The target is a DUF1476 domain-containing protein from Rhizobiaceae.

Target sequence: MNALKLRANAHEIGYALDEKNQFLASARRNKRLGQWAGEMLGKSDVDAYADAVVLSGLERHNGEFAHIRRDFDSAGVGVSDEDIHSQMSNMLRDVLLEMRKV

Starting nanobody (both chains are numbered sequentially): EVQLVESGGGLVQPGGSLRLSCTTSTSLGPELIIGWYRQAPGKQRELVASISSSGSVVYADSMKGRFTISRDNARNTVFLEMNNLTTEDTAVYYCNAIDLSWPHPLVRYWGQGTQVTVSS

Co-folded model of the target and the binder:
Amino acid sequence: MNALKLRANAHEIGYALDEKNQFLASARRNKRLGQWAGEMLGKSDVDAYADAVVLSGLERHNGEFAHIRRDFDSAGVGVSDEDIHSQMSNMLRDVLLEMRKV
Amino acid sequence: EVQLVESGGGLVQPGGSLRLSCTTSTSLGPELIIGWYRQAPGKQRELVASISSSGSVVYADSMKGRFTISRDNARNTVFLEMNNLTTEDTAVYYCNAIDLSWPHPLVRYWGQGTQVTVSS
């Protein structure tokens, strides 16, 4: 799922993507995603929260999404699944554009 | 660049314990995630456990309750304590560093691995 979206986004911006870069893009995206979610949750240490989100994505497929969804539900943060996925797509595009400049 | 050196592997009987060490060539930075992966013969390399600079940890489901990851920043070392080992745990264990810092082009480093063999 995430790999298919990643390749689709890379094709859109004309970036050739191998498996190493797919992994890197996903990990960097998840750091930004976790920072955003940590701010929405009012975490005192947003970077520590973001690290936990990155680790959840390493543990299992879609682990980053599930981590954030659970915490948003528990905290009563009214962000829809569609809005979370939109953030994930936007951040992935940003990461891919940054990697292409290399 | 980060160099990783694993140690502590060896031969152990079923039910035994081992402690693996991964020492880095530089201090463990705030963006560096250290993990242990393993690869058994004929299998793909799989996650065992990872630890962030803030101390957050994750374990693969099959390792929960038996393995413990920890870090000693003063010694630039990450440990994997493995208990109640079975023959299914026989593999080469690799230390891995993921550098989330931007704009570094190389964000993943591997050690050479240490063999763990669980046999009667």

Every structure and binding outcome here comes from computation rather than experiment.

## Design 1: All three CDRs

Following P30T+S52I+Y59D+P103V, this binder is predicted to bind less tightly than the parent sequence, here the starting nanobody. Binder S52 originally rests against target D51, while P30, Y59 and P103 only graze target D51, E59 and R28, respectively. The variant has no reliable pose, so its contacts are unknown. Isoleucine may crowd target D51, or aspartate may repel target E59. The edits are dropped.

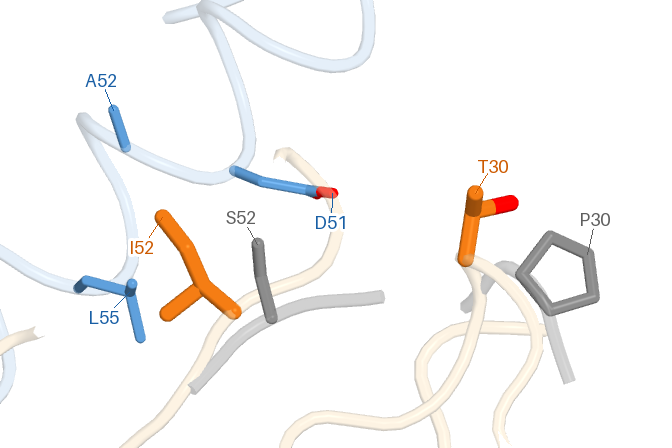
S52I and P30T, overlaid on the earlier pose near target D51, A52 and L55, with old side chains gray, new ones orange and target residues blue. Here and below, any dashes link polar atoms that lie close in one sampled model; the description keeps to bonds found in a majority of the models.

## Design 2: CDR2

Here's what S52A does to this binder: it raises predicted affinity. Alanine keeps the contact with target D51, which binder S54 now also reaches. Meanwhile, binder I33 loses target L55, and binder L100 loses target K31 and V54. Removing a hydroxyl may spare the cost of burying a polar group, although the contacts alone do not explain the gain. S52A is carried forward.

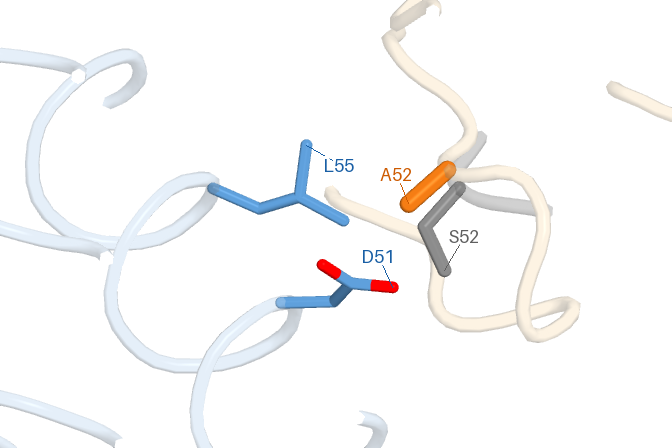
S52A beside target D51 and L55.

## Design 3: CDR3

Following I98L+L106D+R108L, predicted binding is enhanced. Binder position 98 keeps target F23 and trades L24 and L58 for A27. Position 106 gives up target L24, R28 and M99. Position 108 keeps target F23 and L24 and adds K20.

Leucine at 108 plausibly suits this hydrophobic patch and avoids a positive charge near target K20, though no edit is tested alone. The gain comes despite binder E31 approaching the like-charged target D47 and D51. All three edits join the parent sequence.

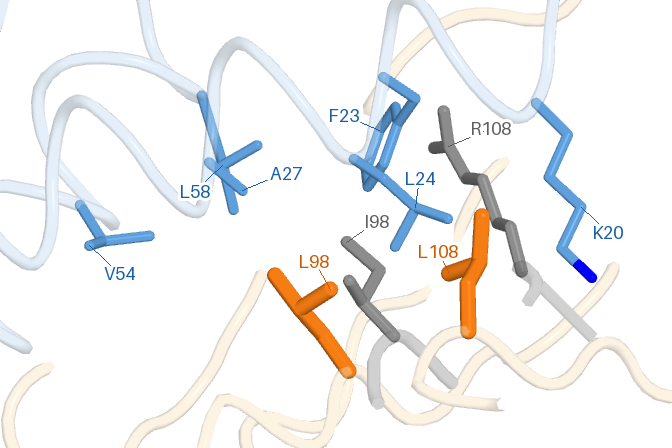
I98L and R108L with target K20, F23, L24, A27, V54 and L58.

## Design 4: CDR2

Against the target, the S56R+V57T variant is predicted to perform better than the parent sequence. Binder S56 only brushes target A52 and L55, whereas R56 lies against both. Position 57 stays at the fringe of target L55. Arginine's long hydrocarbon stem can cover nonpolar surface while its charge stays exposed, which may explain the gain, but T57 could also contribute. Both edits are kept.

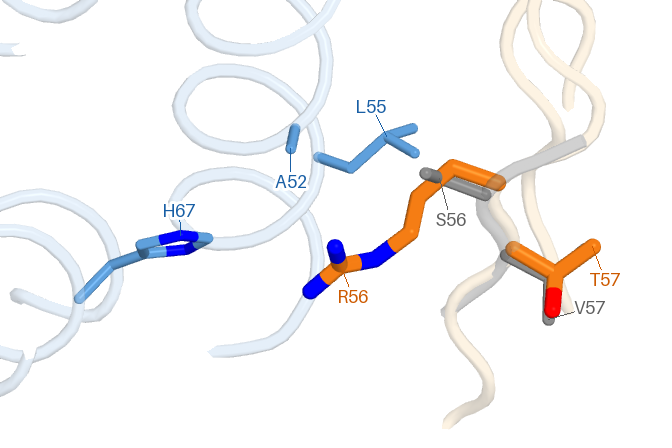
S56R and V57T near target A52, L55 and H67.

## Design 5: CDR1

Following G29V, this binder is expected to bind about as tightly as the parent sequence. Neither residue makes lasting contact with the target, so the added hydrophobic group apparently has nothing to cover. A salt bridge between binder D106 and target K20 disappears without evident cost. G29 stays.

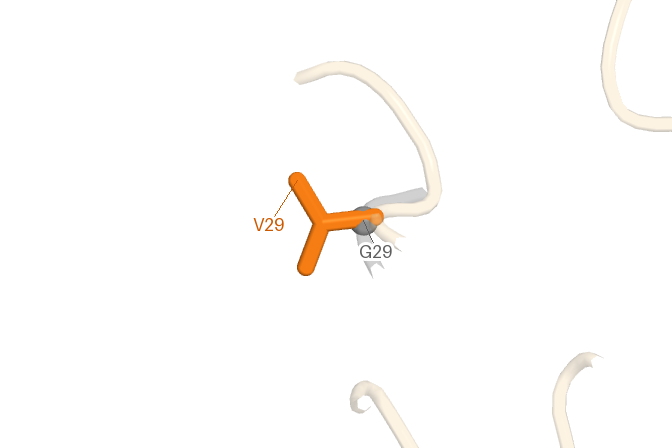
G29V, with no target residue close enough to draw.

## Design 6: All three CDRs

Here's what I33E+S53N+V107N+L108A does to this binder: it sharply lowers predicted affinity. In the parent sequence, I33 meets target D51 and V54, S53 grazes target D51, V107 meets target L24, and L108 meets target K20 and F23. The variant cannot be placed with confidence.

Glutamate at 33 would put a negative charge beside target D51, while the CDR3 edits remove hydrophobic bulk. Either could be costly, and none of the edits is kept.

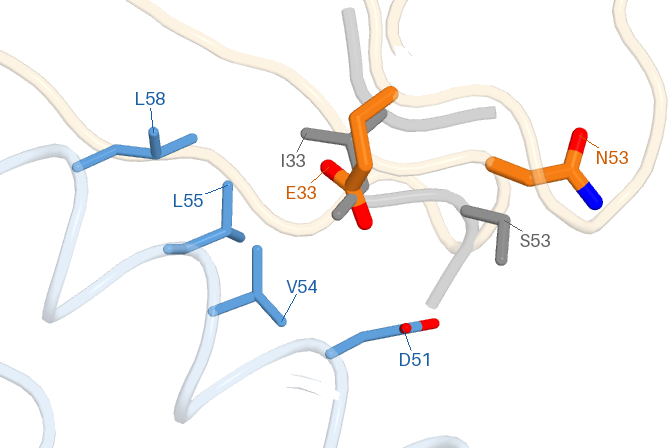
I33E and S53N with target D51, V54, L55 and L58.

## Design 7: CDR2

Following S54Y, predicted binding is reduced. Binder S54 has no persistent target contact in the parent sequence, and tyrosine reaches target A48. The contacts do not explain the loss, though a bulky ring may fit poorly near the acidic target D45 and D51. An added contact need not be an improvement, and S54 stays.

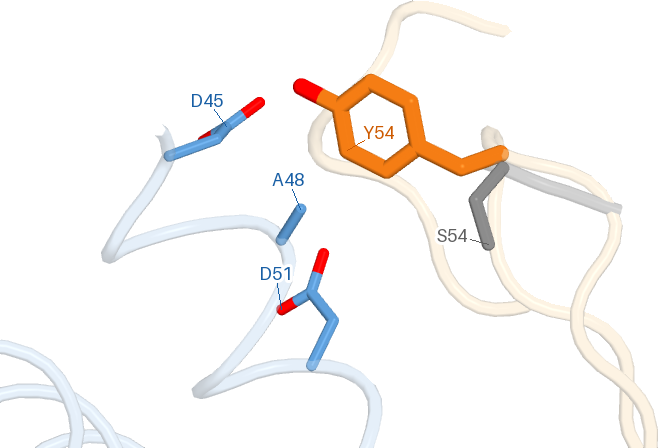
S54Y near target D45, A48 and D51, with the old binder overlaid on the new pose.

## Design 8: CDR3

Against the target, the W102P+V107G variant is computed to perform better than the parent sequence. Binder W102 has no steady partner by now, and proline just skims target E98. Glycine at 107 reduces the contact with target L24 to a light touch and also brushes target R28.

Elsewhere, binder L98 gains target L58, binder A52 regains target D51, and binder I33 shifts from target D51 to L55. Proline restricts a backbone and glycine frees it, so the pair may reshape CDR3 and let other residues seat better. Both are carried forward.

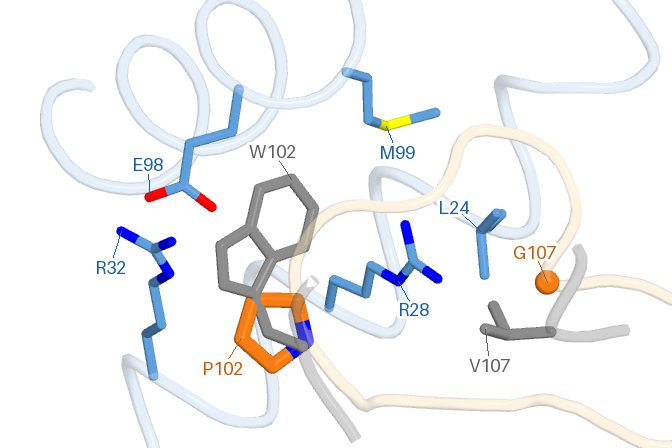
W102P and V107G with target L24, R28, R32, E98 and M99.

## Design 9: CDR3

Following H104S, this binder is predicted to bind about as tightly as the parent sequence. Histidine and serine both make a backbone hydrogen bond to target R28. A main-chain bond can survive a side-chain swap, which probably explains the tolerance. The parent sequence is unchanged.

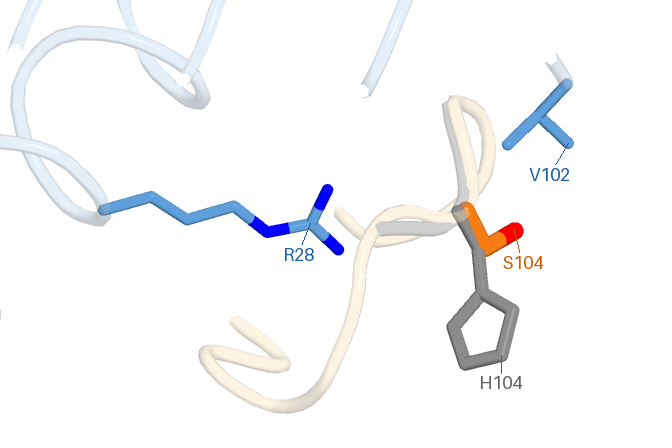
H104S beside target R28 and V102.

## Design 10: CDR3

Here's what S101R+H104S does to this binder: it leaves predicted affinity essentially unchanged. Both positions keep their backbone hydrogen bonds to target R28. Binder E31 loses its salt bridge with target K31, and binder L100 loses contact with target R28. Since H104S alone is neutral, S101R seems to matter little too. The pair is not adopted.

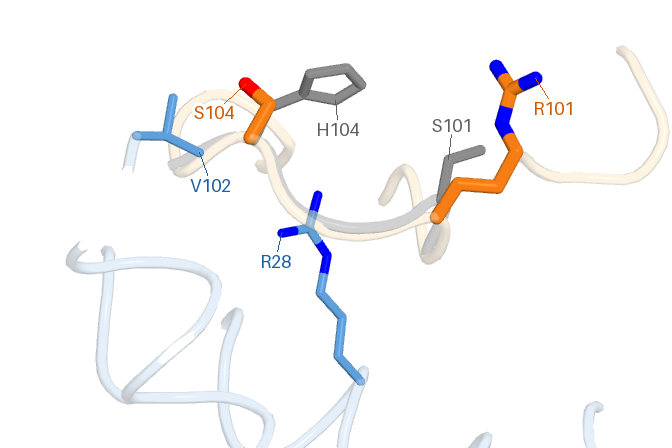
S101R and H104S beside target R28 and V102.

## Design 11: CDR3

Following L98Y+D99S, predicted binding is reduced. Binder L98 touches target F23, A27 and L58, while tyrosine exchanges L58 for L24. Position 99 keeps its backbone hydrogen bond to target R28, but binder I33 loses target V54 and binder L100 loses target R28.

The larger ring may displace neighboring side chains, or losing aspartate may weaken attraction to the basic target R28. Both edits are discarded.

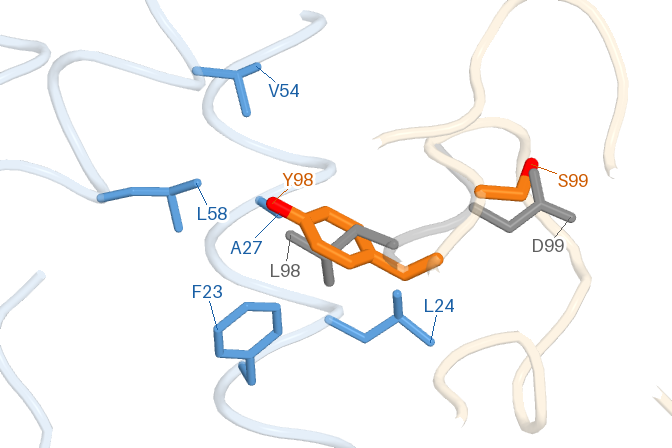
L98Y and D99S with target F23, L24, A27, V54 and L58.

## Design 12: CDR2 and CDR3

Against the target, the V58F+L100D variant is predicted to perform far worse than the parent sequence, and no dependable pose emerges. Binder V58 normally sits against target L55 and E59, and binder L100 nestles among target A27, R28, K31 and V54.

Despite the positive charges nearby, the site at 100 probably favors a hydrophobe, since arginine and lysine have nonpolar stems and aspartate is costly to bury. Phenylalanine may also be too large at 58. Neither edit is kept.

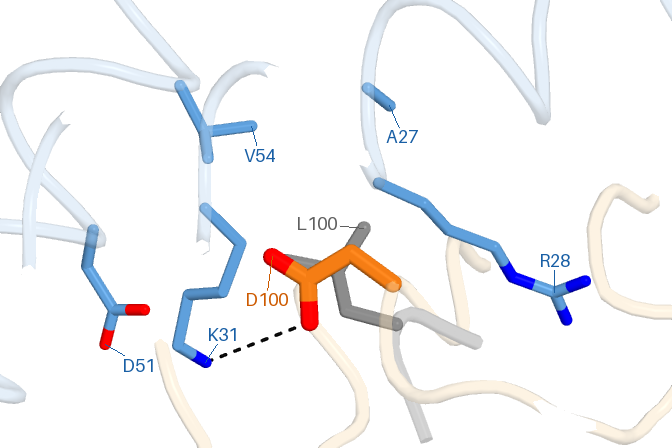
L100D among target A27, R28, K31, D51 and V54.

## Design 13: CDR1 and CDR3

Following I34M+S101R+P103G+H104S, this binder is expected to bind more tightly than the parent sequence. Position 34 has no steady target contact before or after. Position 101 loses its backbone hydrogen bond to target R28, position 103 loses target V102, and S104 keeps its backbone bond to target R28. Binder I33 shifts from target L55 back to D51, and the salt bridge from binder E31 to target K31 disappears.

These contacts do not explain the gain. Because S101R+H104S is neutral on the same parent sequence, I34M or P103G is probably involved, perhaps through internal packing or loop flexibility. All four edits are carried forward.

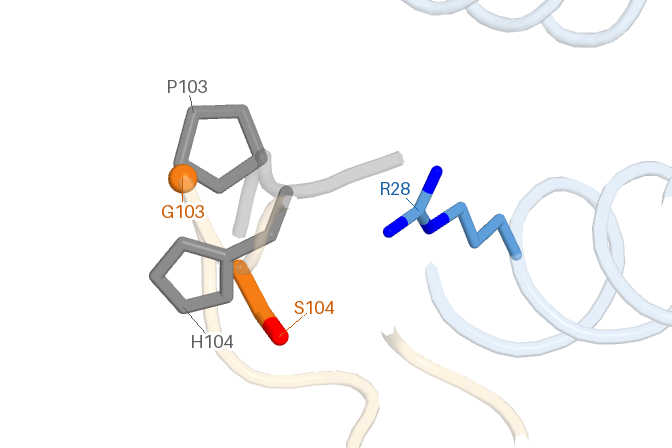
P103G and H104S near target R28, with the old binder overlaid on the new pose.

## Design 14: CDR1

Here's what G29V does to this updated binder: it keeps predicted affinity about the same. As in design 5, neither glycine nor valine engages the target, which suggests that this position lies outside the interface. G29 is retained.

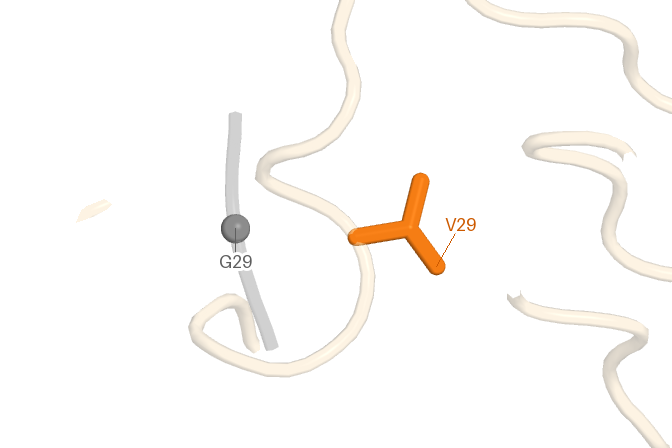
G29V, with the old binder overlaid on the new pose and no target residue near enough to draw.

## Design 15: CDR2 and CDR3

Following S53R+L98F+L100I+L108Y, predicted binding is greatly reduced. Binder position 53 loses its faint contact with target D51. F98 keeps target F23 and A27 and adds L58, I100 keeps target A27, K31 and V54 but loses R28, and Y108 keeps target K20 and F23. Binder I33 loses target D51, and framework Y37 loses target F23.

Two new rings around target F23 may crowd the site, echoing the loss seen with tyrosine at 98 in design 11. The branching of isoleucine could also fit poorly at 100. No single edit can be blamed, and all are dropped.

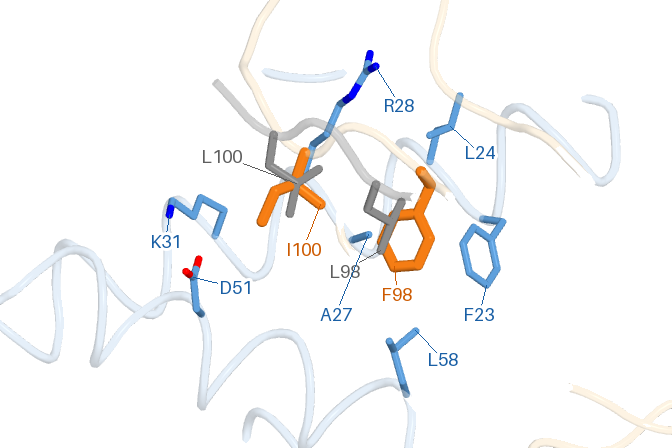
L98F and L100I with target F23, L24, A27, R28, K31, D51 and L58.

## Design 16: CDR1

Against the target, the L28I+E31I variant is predicted to perform on par with the parent sequence. Neither binder position has a steady target contact before or after. Binder E31 has already lost its salt bridge, so removing its charge apparently costs little. The edits are not kept.

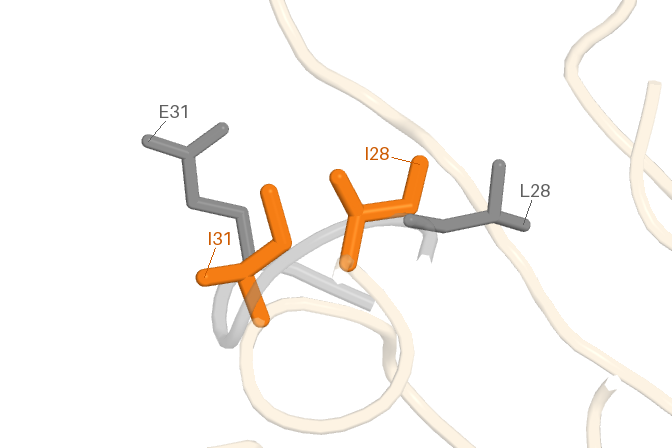
L28I and E31I, with no target residue within drawing range.

## What the predictions favor

Design 13 is the best overall, with a confidently modelled interface and far stronger predicted binding than the starting nanobody.

Final sequence: EVQLVESGGGLVQPGGSLRLSCTTSTSLGPELIMGWYRQAPGKQRELVASIASSGRTVYADSMKGRFTISRDNARNTVFLEMNNLTTEDTAVYYCNALDLRPGSPDGLYWGQGTQVTVSS

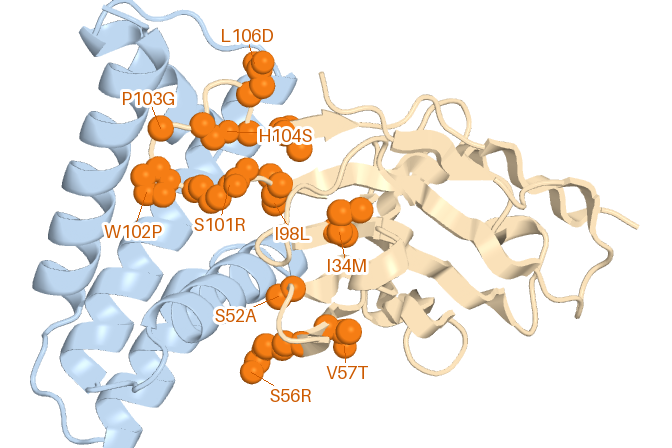
The final complex, with the target pale blue, the binder pale orange and side chains that differ from the start as orange spheres.

The predictions favor moderately sized hydrophobic side chains against the target's helices. Binder L98 and L108, with framework Y37, surround target F23, and binder L100 fits among target A27, R28, K31 and V54. Binder I33 covers target D51 and V54, while binder A52, R56 and V58 gather around target L55. A small alanine is preferred to serine at 52, and a long side chain appears useful at 56.

Polar contacts complete the interface. Framework D61 and K64 form salt bridges with target R60 and E59, respectively, though each also lies near a like charge and neither is tested. Binder position 104 holds target R28 through its backbone and accepts histidine or serine. Proline at 102 and glycine at 103 and 107 appear in improved designs, possibly by shaping CDR3.

The predictions disfavor tyrosine at binder position 54. On the weaker evidence of combined edits, they also argue against acidic residues at 33 or 100, aromatic rings at 58, 98 or 108, and shrinking L108 to alanine.